Client: The target is acyl-CoA-binding protein from Neisseriales.

Target sequence: MSELEQQFIEMVEAVKNATINFQPNNIEKLKLYAFYKQATIGDIQGECPSVMNMVERAKWNAWNAIKGWSKEKAMQAYIDILKDK

Starting minibinder: SEEEESEEEIAKRILEEFEEAAKKLRKIVERLAKRMKSPRAGRRLMRAFKKKVEKQAKEFLEIDYDDDN

Structure prediction before any mutation:
């Protein structure tokens, strides 16, 4: 496990368990979601959700916007946004 | 560099699309509420829509990093 990957996992756990005082705005939430999905899954698969599913559509668009990013780039971006807080 | 659209700019456009979609859905629901057989039924439909939008706004506030949600 790379040092980057270990750092990413530690940050994800901190957010998940609420062990850090982190209150992202809506922009930051979309970024973190996209970075997480790109880091763990890779490029988005599937079609854009219908307009009736506004949250799912916003999440899809955020992930689709970083299609082609390496998993490492997404891990670093996830870590960086949390460190800037 | 200014040559590439930043993640922040992309997220702002996505938020704008989210807000625009909510406005379009509100118009659709308002038209349906007017077609209800009673004013009380129309008000009930609008109340249900407001609750749905509030629920989606709350889901938007949480970062999902363990499944598709």
């Amino acid at each position: 496990m790379s040092e980057l990957e270990q750092q990413f996992i530690e940050m994800v756990e901190a957010v998940k368990n609420a062990t850090i005082n982190f209150q992202p705005n809506n922009i930051e939430k979309l970024k973190l979601y996209a970075f997480y999905k790109q880091a763990t899954i890779g490029d988005i698969q599937g079609e854009c959700p219908s307009v009736m599913n506004m949250v799912e559509r916003a999440k899809w668009n955020a992930w689709n916007a970083i299609k082609g990013w390496s998993k490492e780039k997404a891990m670093q971006a996830y870590i960086d946004i949390l460190k800037d807080k | 560099s200014e040559e590439e659209e930043s993640e922040e700019e992309i997220a702002k456009r996505i938020l704008e699309e989210f807000e625009e979609a909510a406005k379009k859905l509100r118009k659709i629901v308002e038209r349906l509420a007017k077609r209800m057989k009673s004013p009380r039924a129309g008000r009930r439909l609008m109340r249900a829509f407001k609750k749905k939008v509030e629920k989606q706004a709350k889901e938007f506030l949480e970062i999902d990093y363990d499944d598709d949600n």

Consultant: None of these binders has been made or tested; their structures and binding outcomes are all predictions.

Client: Rate the binder mutations I14V, E17P, F18Y and Y65L together as positive, negative or null for affinity.

Consultant: Negative, by prediction, so the starting sequence remains the working design. There, binder I14 lies against target L30 and A58, F18 against target M54 and V55, and Y65 against target V15, K16 and Y36. Binder E17 forms a salt bridge with target R57. The variant cannot be placed reliably. Proline removes that charge and may distort the first helix, but any of the mutations could contribute.

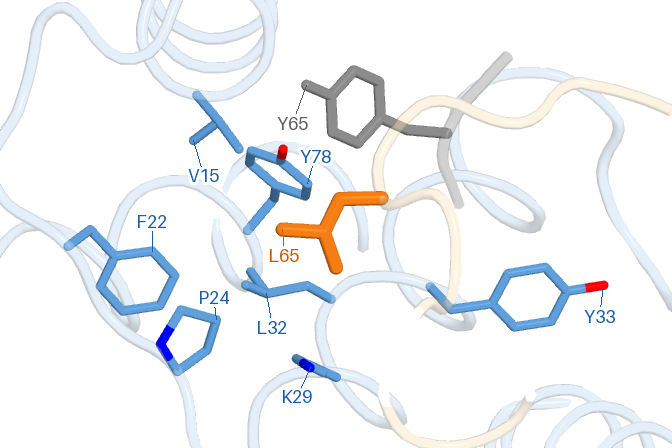
Binder Y65L near target V15, F22 and K29, with the old side chain gray, the new one orange and target residues blue. Throughout, dashed lines are the polar contacts of just the one model drawn; the text counts only contacts that most of the models share.

Client: How do F18L, L25A and D68P rate as a modification?

Consultant: Beneficial, the predictions say, and this becomes the working design. Binder position 18 trades packing against target M54 and V55 for glancing contacts, while position 25 moves from target M52 and M54 to V51. In the binder's tail, P68 gains a backbone hydrogen bond to target K37. Proline may steady that loop, though its effect is not isolated.

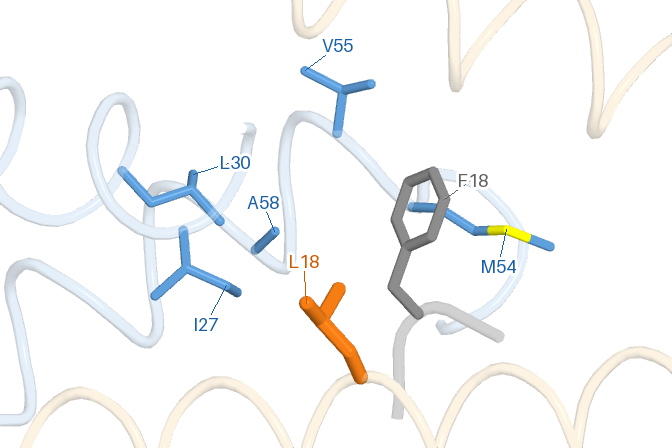
Binder F18L among target I27, L30, M54, V55 and A58.

Client: Do E7A, A21D and K52E give the target a stronger partner?

Consultant: No, an equivalent one is predicted, so they are not kept. Binder A7 sheds a like-charge approach to target D84, and binder D21 forms a salt bridge with target R57. However, binder position 52 loses its hydrogen bond to the backbone of target M52. These effects may cancel.

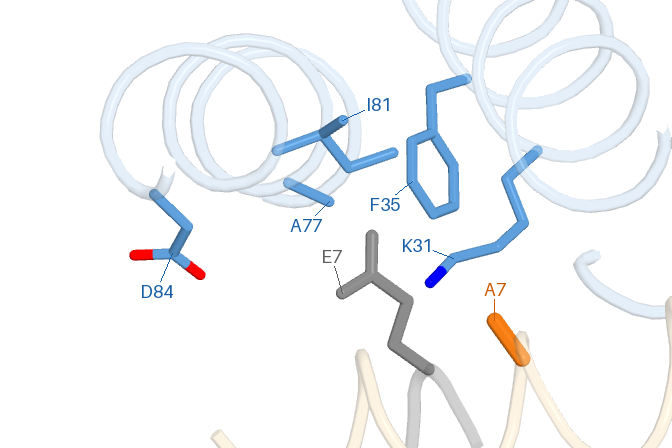
Binder E7A near target K31, F35, I81 and D84.

Client: True or false: K52H with E59L would impair recognition.

Consultant: False; recognition is expected to improve, and both carry forward. Binder H52 preserves the bond to the target M52 backbone. Binder L59 rests against target V55, which glutamate only grazed, and binder I63 joins it. Leucine plausibly suits that nonpolar surface better than a charged group does.

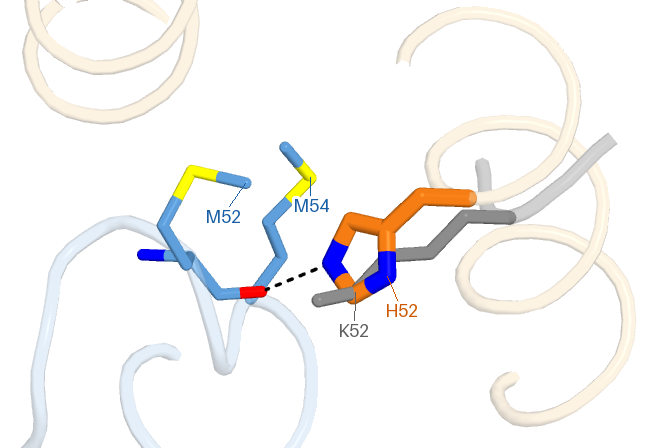
Binder K52H beside target M52 and M54.

Client: Quick check on A22P, M46L and D64N: gain, loss or wash?

Consultant: A predicted gain, and all three enter the working design. Binder P22 meets target M54, where alanine had no lasting contact. Binder L46 stays off the interface, and N64 only brushes target Y33, as aspartate did. Proline usually strains a helix, but here its ring may supply useful packing.

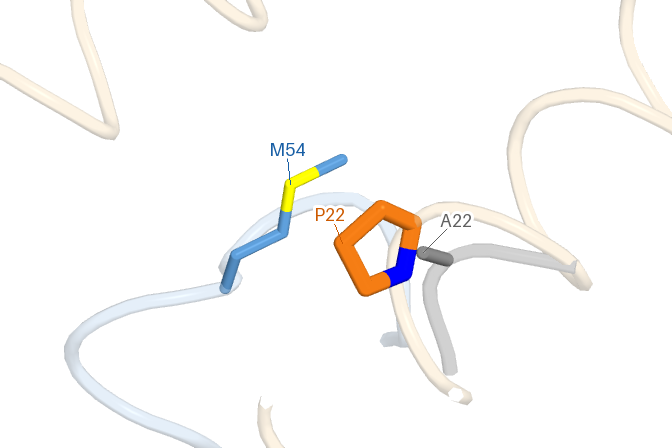
Binder A22P beside target M54.

Client: Label the A57P, I63L variant as gain, loss or neutral.

Consultant: A large predicted loss, so the working design stands. Binder A57 has no stable target contact, while I63 sits against target L30 and V55. No dependable arrangement emerges for the variant. Proline may disrupt the second helix, or leucine's different branching may fit poorly.

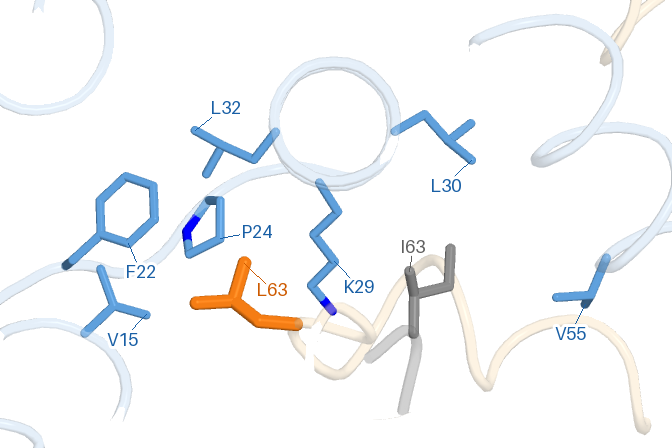
Binder I63L, laid onto the earlier pose, near target K29, L30 and V55.

Client: Are E17K, A21E, V53A and P68E positive, negative or null for affinity?

Consultant: Strongly negative in the predictions, and none is kept. Beforehand, binder E17 pairs with target R57, binder P68 contacts target Y36 and K37, and binder A21 and V53 make only light contact. The new contacts are uncertain. Lysine facing arginine could turn attraction into repulsion, though the other mutations may matter too.

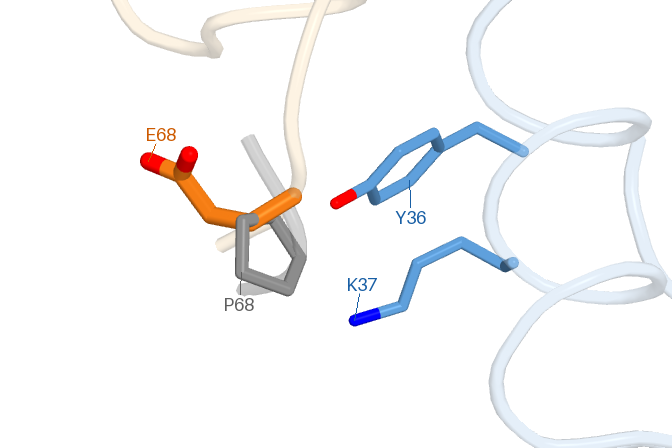
Binder P68E near target Y36 and K37.

Client: Rate E3K with A21L as a modification to binding.

Consultant: Harmful, as modelled, so both are dropped. Binder K3 removes a like-charge approach to target D80. Binder L21 presses against target V51, M54 and R57, but binder E17 loses packing on target R57, and P22 on target M54. The larger side chain may displace its neighbours.

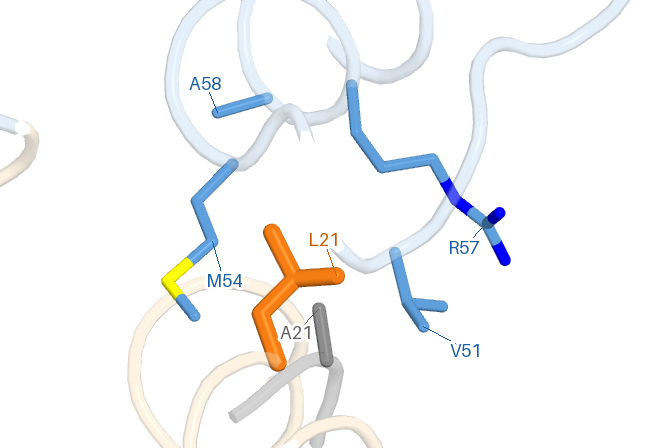
Binder A21L among target V51, M54, R57 and A58.

Client: Would A21I, F49I and Q56Y make a stronger partner than the working design?

Consultant: No, a far weaker one is predicted, and nothing carries forward. Binder A21 skims target V51 and R57, binder F49 covers target M52 and M54, and binder Q56 hydrogen-bonds to the backbone of target M54 and V55. The variant has no trustworthy placement. Tyrosine probably cannot reproduce the bonds of glutamine's amide, although both isoleucines also alter the surface.

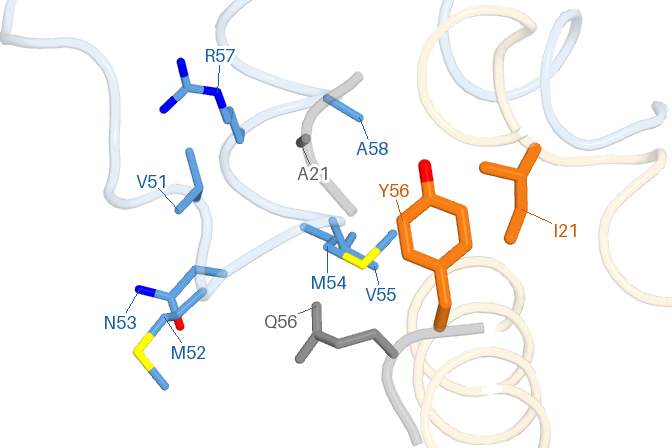
Binder Q56Y and A21I near target V51, M54, V55 and R57.

Client: True or false: E7S with V53L would impair recognition.

Consultant: False; predicted recognition improves, giving a new working design. Binder S7 hydrogen-bonds to target K31, which glutamate hardly reached. Binder L53 settles against target M54, where valine made only slight contact. The polar bond and the longer nonpolar reach could each help.

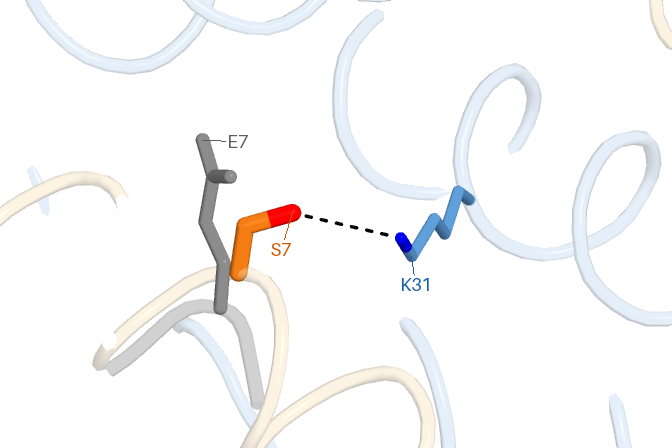
Binder E7S beside target K31.

Client: L53R with D67L: gain, loss or wash?

Consultant: A large computed loss, so neither stays. Binder R53 still touches target M54, but brings a charge to a nonpolar contact. Binder L67 gives up aspartate's salt bridge with target K16 and makes only faint contacts in return. Either mismatch could be costly.

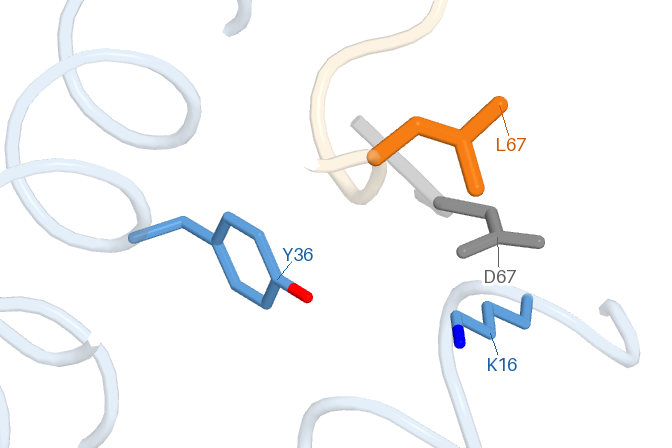
Binder D67L near target K16 and Y36.

Client: Label A21L with N69G as gain, loss or neutral.

Consultant: A predicted loss, leaving the working design unchanged. Binder G69 still bonds to target K37, through backbone. Binder L21 again meets target V51, M54 and R57, and again binder E17 and P22 lose packing. The same pattern with a different companion mutation suggests that leucine crowds this spot.

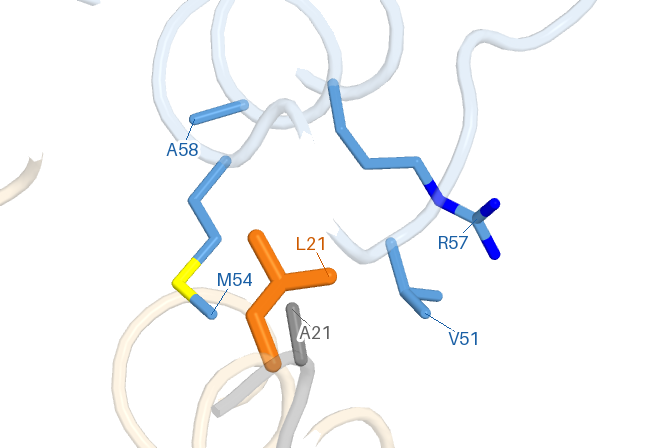
Binder A21L near target V51, M54 and R57.

Client: Rate K24E, G42A and E62R as positive, negative or null for affinity.

Consultant: Null, by prediction, and they are not adopted. Binder E24 keeps the contact with target V51 and removes a positive charge near target R57, but forms no salt bridge. Binder positions 42 and 62 make no persistent contact before or after. That repulsion may have mattered little.

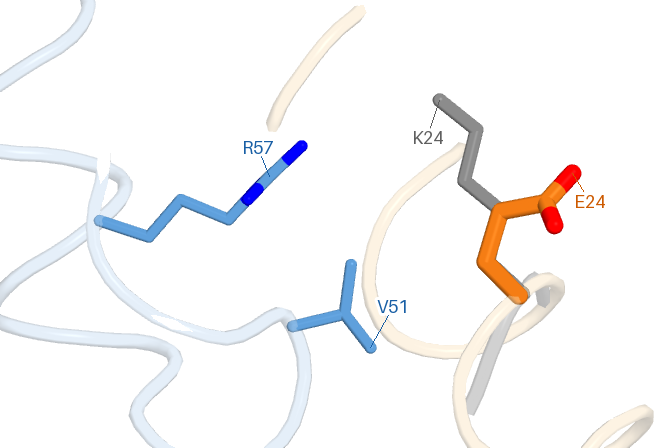
Binder K24E near target V51 and R57.

Client: How do I14R, P22F and Y65D rate as a modification?

Consultant: Very harmful, according to the predictions, so all are discarded. Binder I14 nestles among target I27, L30, K31 and A62, binder P22 meets target M54, and binder Y65 lies on a patch including target V15, F22 and L32. The variant's position is unresolved. Burying arginine in place of isoleucine is one plausible cause, but these mutations cannot be separated.

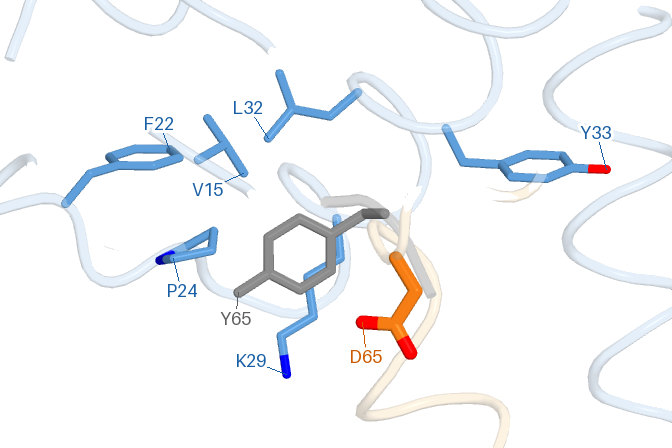
Binder Y65D near target V15, F22, P24 and L32.

Client: Do L32E, P39K, E62R and Y65K give the target a stronger partner?

Consultant: Yes, a stronger one is predicted, and it becomes the working design. Binder positions 32, 39 and 62 remain without steady contacts, while K65 abandons tyrosine's patch and merely grazes target K16. The binder shifts: its K12 gains target I27, its I14 gains target A58 and N61, and its S7 loses the bond to target K31. The new seating may help, but contacts at the mutated positions do not explain the improvement.

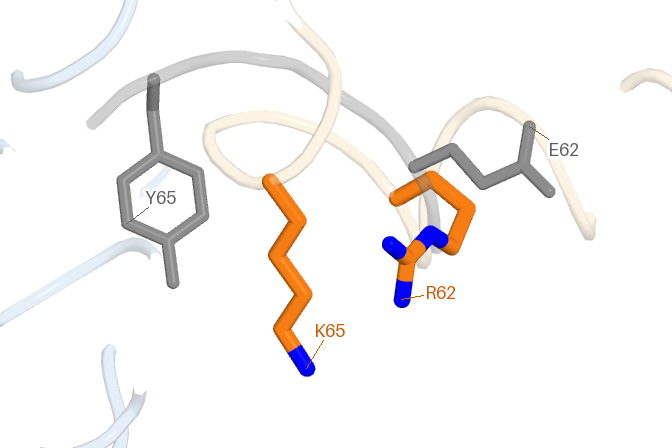
Binder Y65K and E62R, with the old binder laid onto the new pose and no target residue close enough to draw.

Client: True or false: A21M with Q56V would impair recognition.

Consultant: True; predicted recognition falls sharply, so neither is kept. Binder Q56 hydrogen-bonds to target E56 and the backbone of target M54 and V55. Valine's side chain cannot, and retains only packing on target M54. Binder M21 spreads onto target V51 and R57, and the pose shifts, taking binder I14 off target A58 and N61. Lost bonds and added bulk may both contribute.

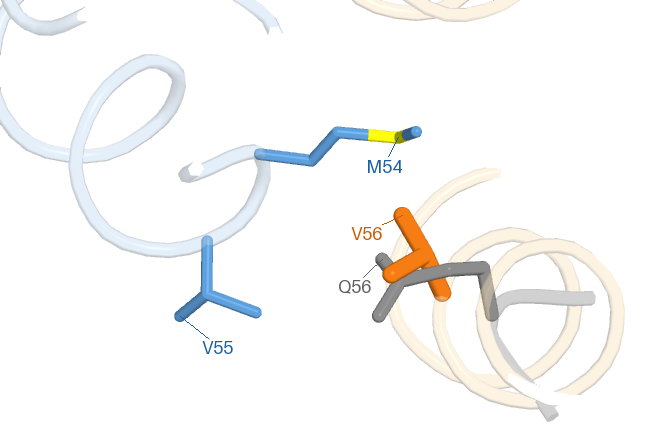
Binder Q56V near target M54 and V55, with the old binder laid onto the new pose.

Client: Which design is best overall?

Consultant: The one carrying E7S, F18L, A22P, L25A, L32E, P39K, M46L, K52H, V53L, E59L, E62R, D64N, Y65K and D68P. It is predicted to bind far better than the start, with a confidently modelled interface.

Its sequence: SEEEESSEEIAKRILEELEEAPKKARKIVEREAKRMKSKRAGRRLLRAFKKHLEKQAKLFLRINKDDPN

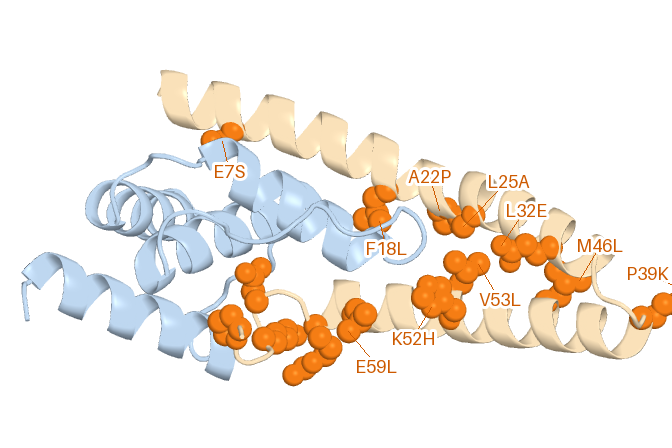
The final complex, with the target pale blue, the binder pale orange and side chains that differ from the start as orange spheres.

Client: What does this target want from a binder?

Consultant: The predictions favor nonpolar cover for target M52, M54 and V55, supplied by binder L18, P22, A25, F49, L53, L59 and F60. Binder I14 and L15 extend that surface around target L30.

They also favor well-placed polar groups: binder Q56 and H52 bonding to the target backbone, and acidic binder E17 facing target R57. In the binder's tail, N64, P68 and N69 lie along target Y33, Y36 and K37, while an aromatic residue at binder position 65 is dispensable in the final pose.

Because the mutations come in groups, the cautions are inferences. The predictions favor keeping binder position 21 small, positions 14 and 53 uncharged, position 67 acidic and position 56 a glutamine. Proline depends on its location: it appears in improved designs at binder positions 22 and 68, but looks best avoided at 17 and 57.